# Designing a minibinder against a TerB family protein

The binder covers a largely helical surface of a bacterial TerB family tellurite resistance protein, where a hydrophobic patch is bordered by charged side chains and loops.

Target sequence: MDEFTRRKLCRLIAGVVVVDDDLDPAEDAFINNLLKKFELGSEERDALFPIMDGDEAARELMTFPEAVRGEAFGILVEAAAADKKYATEERVFLERVAEVIGVPKAELDKMMEKALAG

Starting binder, 89 residues: SSRRERARQLRFMMRILYGIASVFKLPDDPEGKRAIEKLREFLRIDDAEFSPGQIEEIKEVIREVASFLIEKTSDEFVRILLEAILESV

Predicted complex (target, then binder):
Amino acid sequence: MDEFTRRKLCRLIAGVVVVDDDLDPAEDAFINNLLKKFELGSEERDALFPIMDGDEAARELMTFPEAVRGEAFGILVEAAAADKKYATEERVFLERVAEVIGVPKAELDKMMEKALAG
Amino acid sequence: SSRRERARQLRFMMRILYGIASVFKLPDDPEGKRAIEKLREFLRIDDAEFSPGQIEEIKEVIREVASFLIEKTSDEFVRILLEAILESV
């Protein structure tokens, strides 16, 4: 996986983390302090912490080389599973991504079970 | 403002760090691997249950992982995230 693809994947991970946390003031405070400290605007905020749904994330994954798309999705699932709190919003997000990129729901469920166990 | 808000902020930073660490695949660096595994262990604990001692340990693990990852990336996007985490801890 080349460096450009890694950056895109890190952006997707930040997006999954943000969608999982609803309206948490502590996260907003961290993001706002970051933007203020580095003198960044709304464009940079959207680049760092994209607010995206499963369709938008799937479109981003479809820009990845096909040979690494499965690996990239597996990393996204692992990042989502790290927090054992596997929220409904996160599940809906990942299920939609899997549907668009062609990963059967049963396969996603196995990936998630393995990641939650490990 | 509260200790609970701080614990949730630390969890948010740990989730981002763990995700970034997964992208870089550092299986052959035992010090980096150990720090990342500590991150994962803390993520499995409810942030409402973090003791003051655990909060201090989490800060140290966050610093260790973020500093390690900064050495592994040349990408400005990833670097800004890591530097912001280090300065917020």

Nothing here has been assayed, and all structures and effects on binding are a model's predictions. Each step mutates the working design, meaning the best binder so far.

## Step 1: Positions 18, 22 and 83

With p.Tyr18Arg and p.Ser22Met in helix 1 and p.Glu83Asp in helix 4, the modelled interaction stays about the same. Residue 18 shifts from target Ala82 to Glu78, hydrogen bonding to its backbone, and Met22 rests against target Ile75. Asp83 remains peripheral. Binder Arg15 and Arg44 lose polar contacts, which may offset the gains. The starting design is kept.

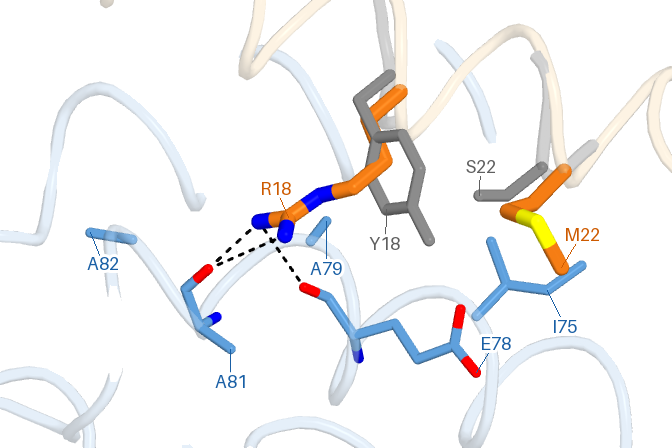
Mutations p.Tyr18Arg and p.Ser22Met near target Ile75, Glu78 and Ala82, with old side chains gray, new ones orange and target residues blue. Here and below, any dashes link polar atoms that lie close in one sampled model; only those that persist from model to model count as bonds in the text.

## Step 2: Positions 19, 25 and 84

Combining p.Gly19Val, p.Lys25Tyr and p.Ala84Gln weakens the modelled interaction, and the set is dropped. Val19 reaches target Ile13 and Gln84 hydrogen bonds to target Lys37, but loop residue 25 gives up its salt bridge to target Glu71. The contacts do not single out a cause, though larger side chains at 19 and 84 may crowd the interface.

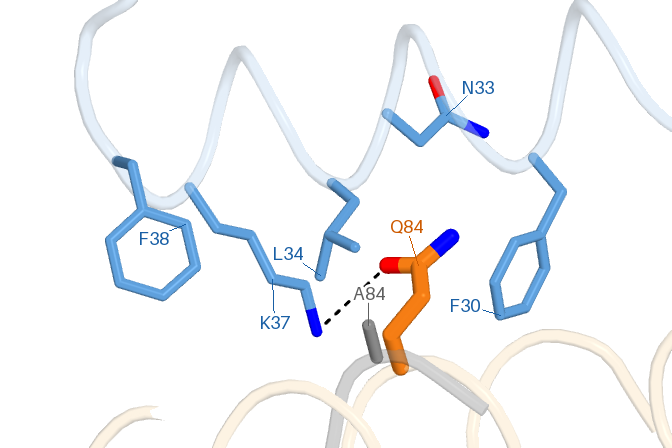
Mutation p.Ala84Gln beside target Phe30, Asn33, Leu34 and Lys37.

## Step 3: Positions 25 and 47

Two charge reversals in loops, p.Lys25Glu and p.Asp47Lys, leave the modelled interaction essentially unchanged and are not retained. They remove salt bridges to target Glu71 and Lys85, respectively. Both pairs appear dispensable, perhaps because water competes for them, so the broken bridge alone is an unlikely explanation for step 2.

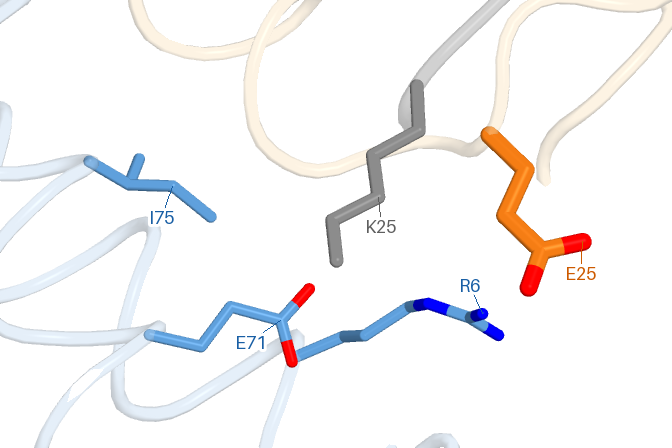
Mutation p.Lys25Glu with target Arg6, Glu71 and Ile75.

## Step 4: Positions 43 and 77

After p.Leu43Trp in helix 2 and p.Phe77Asp in helix 4, the modelled interaction gets far weaker, and the binder cannot be placed reliably. In the working design, which stands, Leu43 meets target Ala82 and Phe77 lies among target Arg7, Arg11, Ala47 and Leu48. Aspartate may sacrifice that nonpolar packing, or tryptophan may be too bulky.

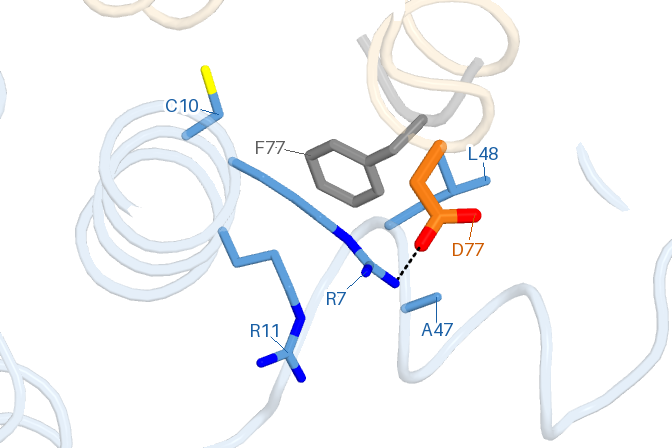
Mutation p.Phe77Asp with target Arg7, Arg11, Ala47 and Leu48.

## Step 5: Positions 15 and 46

The conservative pair p.Arg15Lys and p.Asp46Glu makes little difference to the modelled interaction and is set aside. In helix 1, lysine preserves arginine's salt bridges to target Asp20 and Asp83, suggesting that either cation suits this acidic patch. Loop residue 46 loses only a glancing contact with target Lys85.

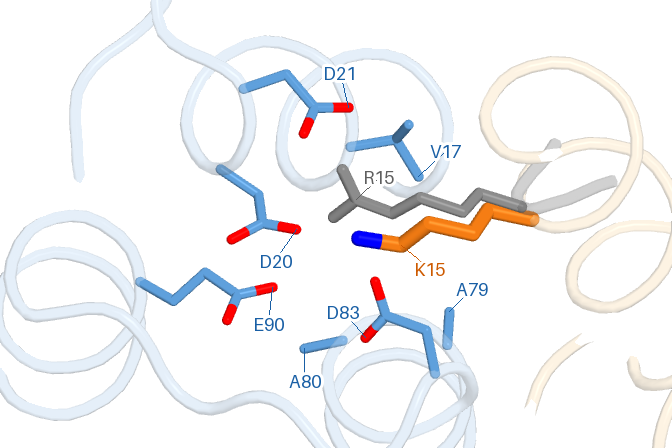
Mutation p.Arg15Lys near target Val17, Asp20 and Asp83.

## Step 6: Positions 84 and 88

Helix 4 receives p.Ala84Gly and p.Ser88Gln, and the modelled interaction gets stronger. Where serine simply lies against target Phe30, the longer glutamine also hydrogen bonds to that residue's backbone and to target Asn33. Gly84 largely lets go of target Leu34 but may allow the helix to settle closer. Either could supply the gain, and both enter the working design.

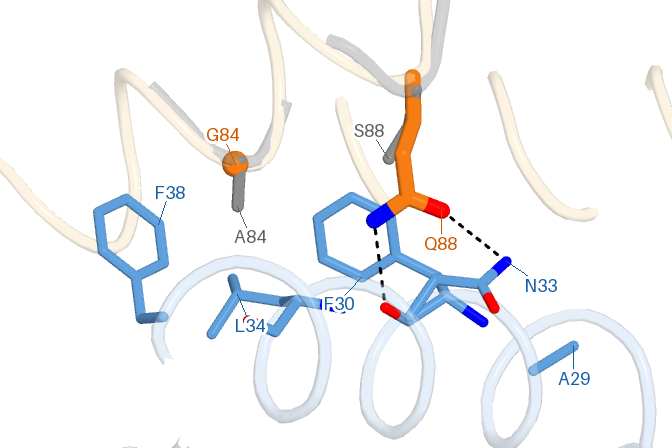
Mutations p.Ser88Gln and p.Ala84Gly opposite target Phe30, Asn33 and Leu34.

## Step 7: Positions 23 and 75

With p.Val23Phe in helix 1 and p.Asp75Glu in a loop, the modelled interaction holds steady. Phe23 adds target Ile13 to valine's partners Arg6, Leu9 and Cys10, while Glu75 maintains the salt bridge to target Arg7. Binder Tyr18 and Ile20 lose contacts, possibly cancelling the extra packing. Neither mutation is kept.

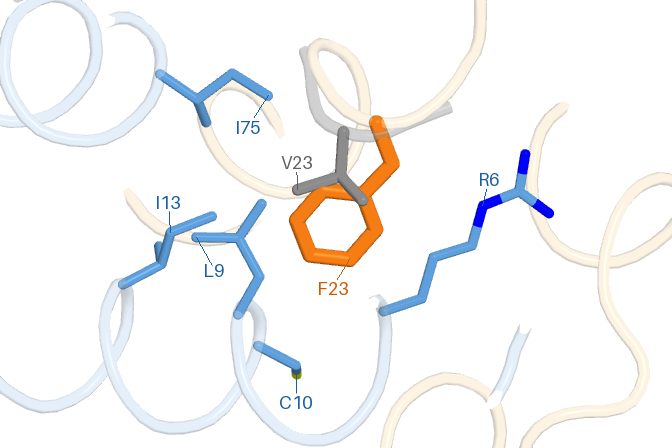
Mutation p.Val23Phe among target Arg6, Leu9, Cys10 and Ile13.

## Step 8: Positions 15, 20 and 73

Introducing p.Arg15Lys, p.Ile20Phe and p.Thr73Ser leaves the modelled interaction much as it is. Lys15 pairs with target Asp83 but lacks the bridge that arginine now makes to target Glu90. Phe20 extends isoleucine's packing from target Cys10 to Ile13, and loop residue 73 has no lasting partner in either form. The working design stays.

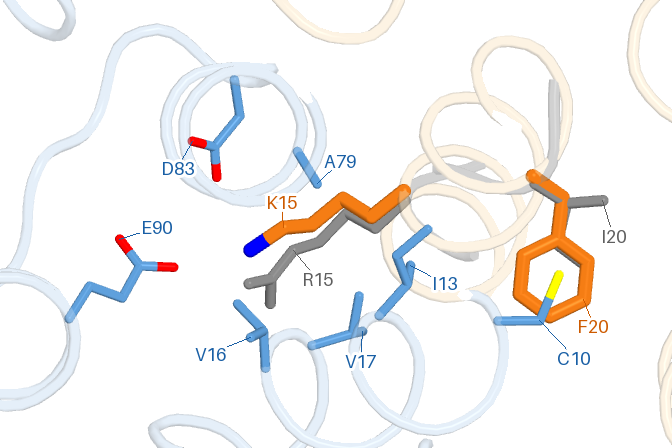
Mutations p.Arg15Lys and p.Ile20Phe with target Cys10, Ile13, Asp83 and Glu90.

## Step 9: Positions 75 and 80

Under p.Asp75Ser and p.Ile80Met, the modelled interaction becomes weaker, so both are discarded. Neutral serine cannot form the salt bridge to target Arg7 that aspartate and glutamate both make. In helix 4, Met80 still meets target Phe38, Leu40 and Leu48 but loses Leu34. Either loss could account for the decline.

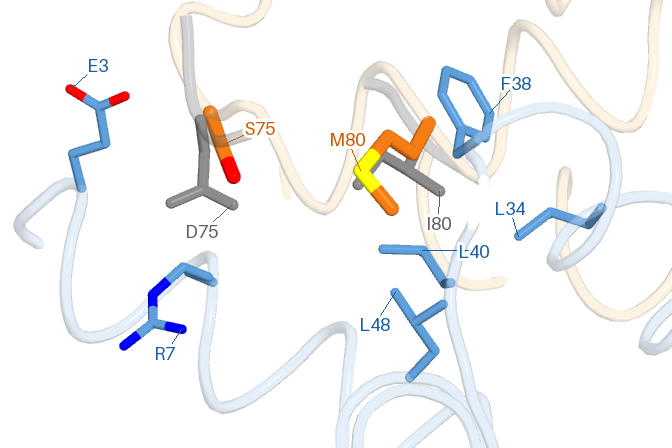
Mutations p.Ile80Met and p.Asp75Ser with target Arg7, Leu34, Phe38 and Leu48.

## Step 10: Positions 5, 20 and 24

Three aromatic substitutions in helix 1, p.Glu5Phe, p.Ile20Phe and p.Phe24Tyr, strengthen the modelled interaction and are carried forward. Phe5 covers target Pro25, Ala26 and Ala29, a nonpolar spot that glutamate only grazes. Tyr24 stays against target Arg6 and, with its added hydroxyl, gains a hydrogen bond to target Glu3. Phe20 again spans target Cys10 and Ile13. Its presence in step 8 brings no net gain, hinting that the other two matter more.

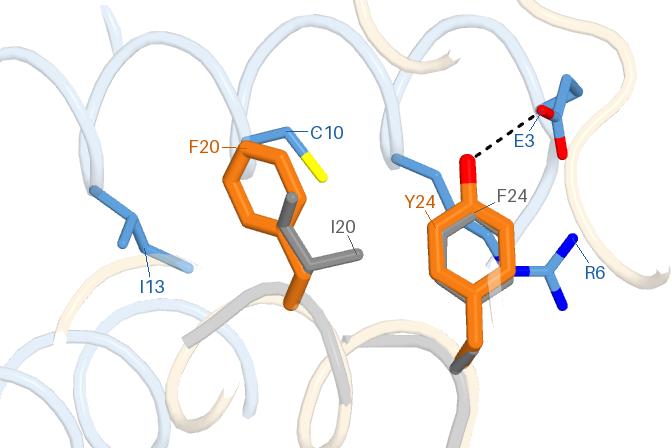
Mutations p.Phe24Tyr and p.Ile20Phe beside target Glu3, Arg6, Cys10 and Ile13.

## Step 11: Positions 77 and 81

With p.Phe77Tyr and p.Leu81Glu in helix 4, the modelled interaction grows stronger, and both join the working design. Tyr77 keeps a ring against target Ala47 and Leu48 and recovers a contact with target Arg7 lost in step 10. Glu81 touches target Leu48 as well as leucine's partner Phe49. The contacts do not explain why a charge is accommodated beside these nonpolar residues.

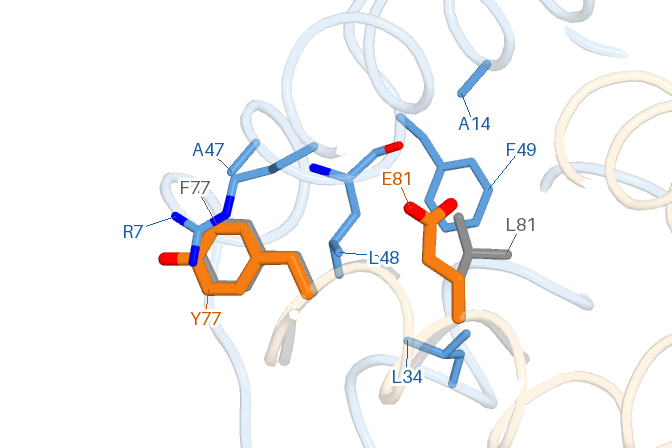
Mutations p.Phe77Tyr and p.Leu81Glu near target Arg7, Ala47, Leu48 and Phe49.

## Step 12: Positions 7 and 81

The pair p.Ala7Gly and p.Glu81Met has no clear effect on the modelled interaction and is not adopted. Residue 7 in helix 1 stays off the interface, while Met81 holds target Phe49 and loses Leu48. The charge at 81 thus seems unnecessary, which points tentatively to Tyr77 for the preceding gain.

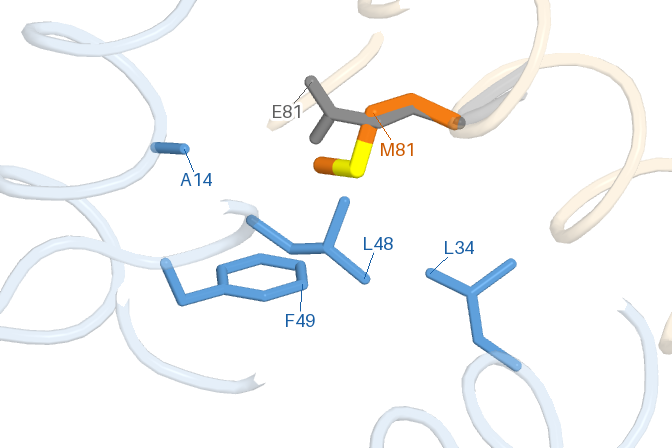
Mutation p.Glu81Met beside target Leu48 and Phe49.

## Step 13: Positions 15, 75 and 88

Together, p.Arg15Met, p.Asp75Lys and p.Gln88Glu make the modelled interaction much weaker, leaving no dependable binding geometry, and are rejected. Methionine cannot replace arginine's bridges to target Asp83 and Glu90. Lys75 would face a like charge in target Arg7, and Glu88 cannot donate a hydrogen bond to the target's Phe30 backbone. Any of these could contribute.

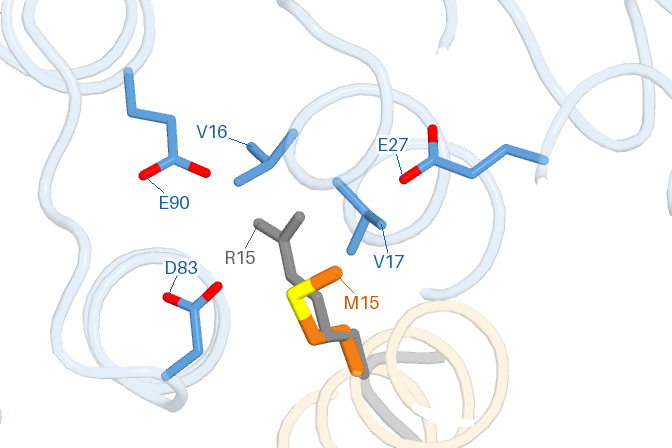
Mutation p.Arg15Met, laid onto the earlier design's pose, with target Val17, Asp83 and Glu90.

## Step 14: Positions 43 and 76

Following p.Leu43Lys in helix 2 and p.Glu76Gln in helix 4, the modelled interaction gets weaker, and the working design is retained. Lys43 still touches target Ala82, but its charge may be unwelcome near target Lys84. Gln76 loses only a faint contact with target Arg7. Binder Ile16 and Tyr18 also shift their packing, so the cause is uncertain.

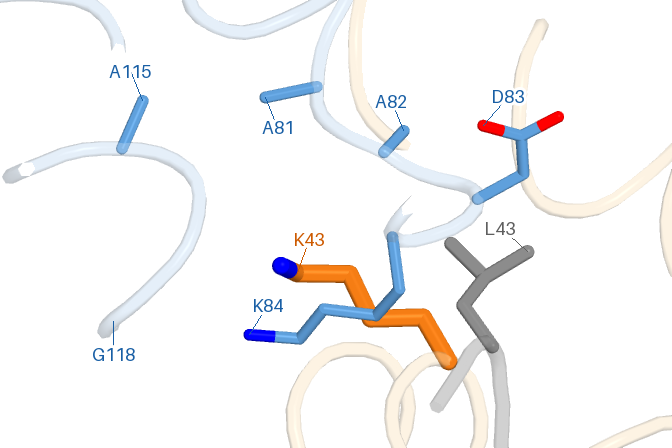
Mutation p.Leu43Lys near target Ala82, Asp83 and Lys84.

## Step 15: Positions 43 and 76

At the same sites, p.Leu43Met and p.Glu76Arg keep the modelled interaction about level and are not taken up. Methionine lies on target Ala82 as leucine does, and residue 76 brushes target Leu40 instead of Arg7. Alongside the tryptophan and lysine variants, this suggests that position 43 prefers a medium-sized nonpolar side chain.

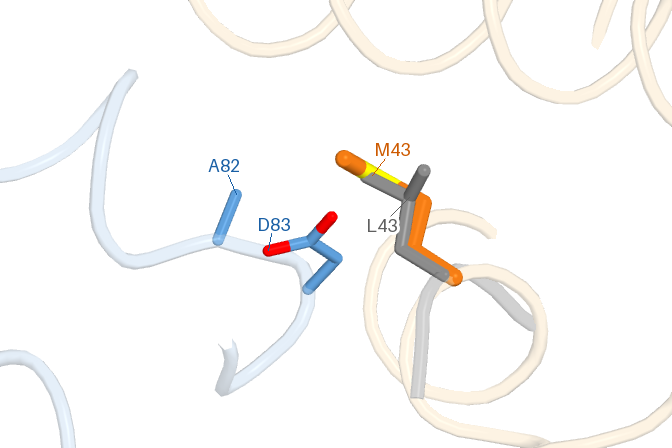
Mutation p.Leu43Met beside target Ala82 and Asp83.

## Step 16: Positions 15, 23 and 87

With p.Arg15Lys, p.Val23Ala and p.Glu87Asp, the modelled interaction is about as strong as before, and the working design is unchanged. Lys15 keeps target Asp83 and trades Glu90 for Asp20. Ala23 packs less widely but gains a backbone hydrogen bond to target Arg6, while Asp87 in helix 4 preserves the bridge to target Lys37.

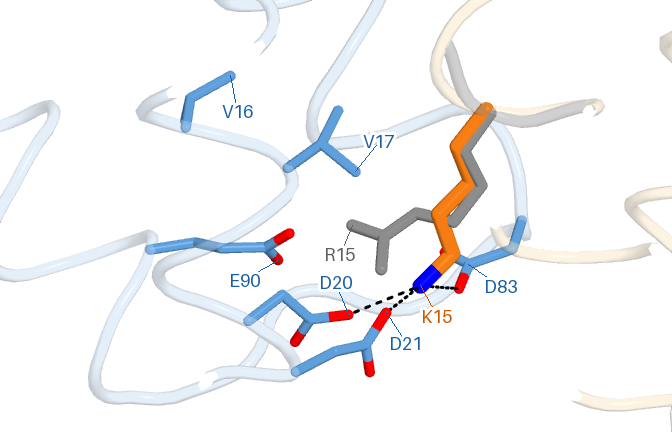
Mutation p.Arg15Lys with target Asp20, Asp83 and Glu90.

## What the predictions favor

The best design combines the mutations of steps 6, 10 and 11. Its interface is confidently predicted, and its modelled interaction is far stronger than that of the starting binder.

Final sequence: SSRRFRARQLRFMMRILYGFASVYKLPDDPEGKRAIEKLREFLRIDDAEFSPGQIEEIKEVIREVASFLIEKTSDEYVRIELEGILEQV

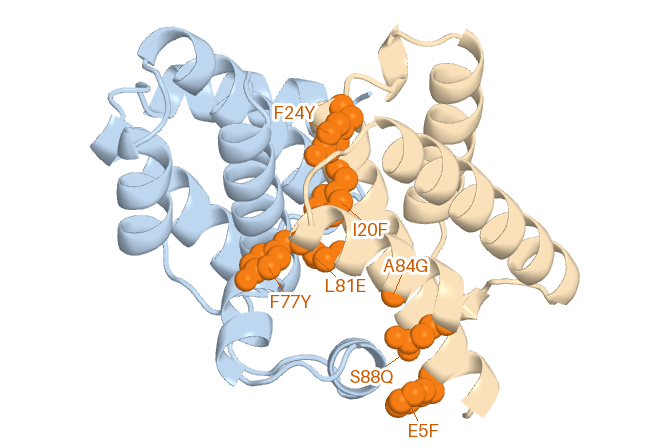
The final complex, with the target pale blue, the binder pale orange and side chains that differ from the start as orange spheres.

Binder helices 1 and 4 carry most of the interface. Phe12, Met13, Ile16 and Ile85, never varied here, cover the hydrophobic patch around target Val17 and Phe30. Around them, the predictions favor aromatic rings at binder positions 5, 20, 24 and 77, with tyrosine at the last two, and glutamine at 88 alongside a small residue at 84. They also favor a cation at 15 facing target Asp83, an acid at 75 facing target Arg7, and leucine or methionine at 43.

Size at binder position 23 and charge at 25, 47 and 81 seem to matter little. The changes to avoid are removing the charges at 15 and 75, replacing the ring at 77 with an acid, putting bulk or charge at 43, and possibly enlarging 19 and 84. Because the mutations come in groups, each preference remains an inference.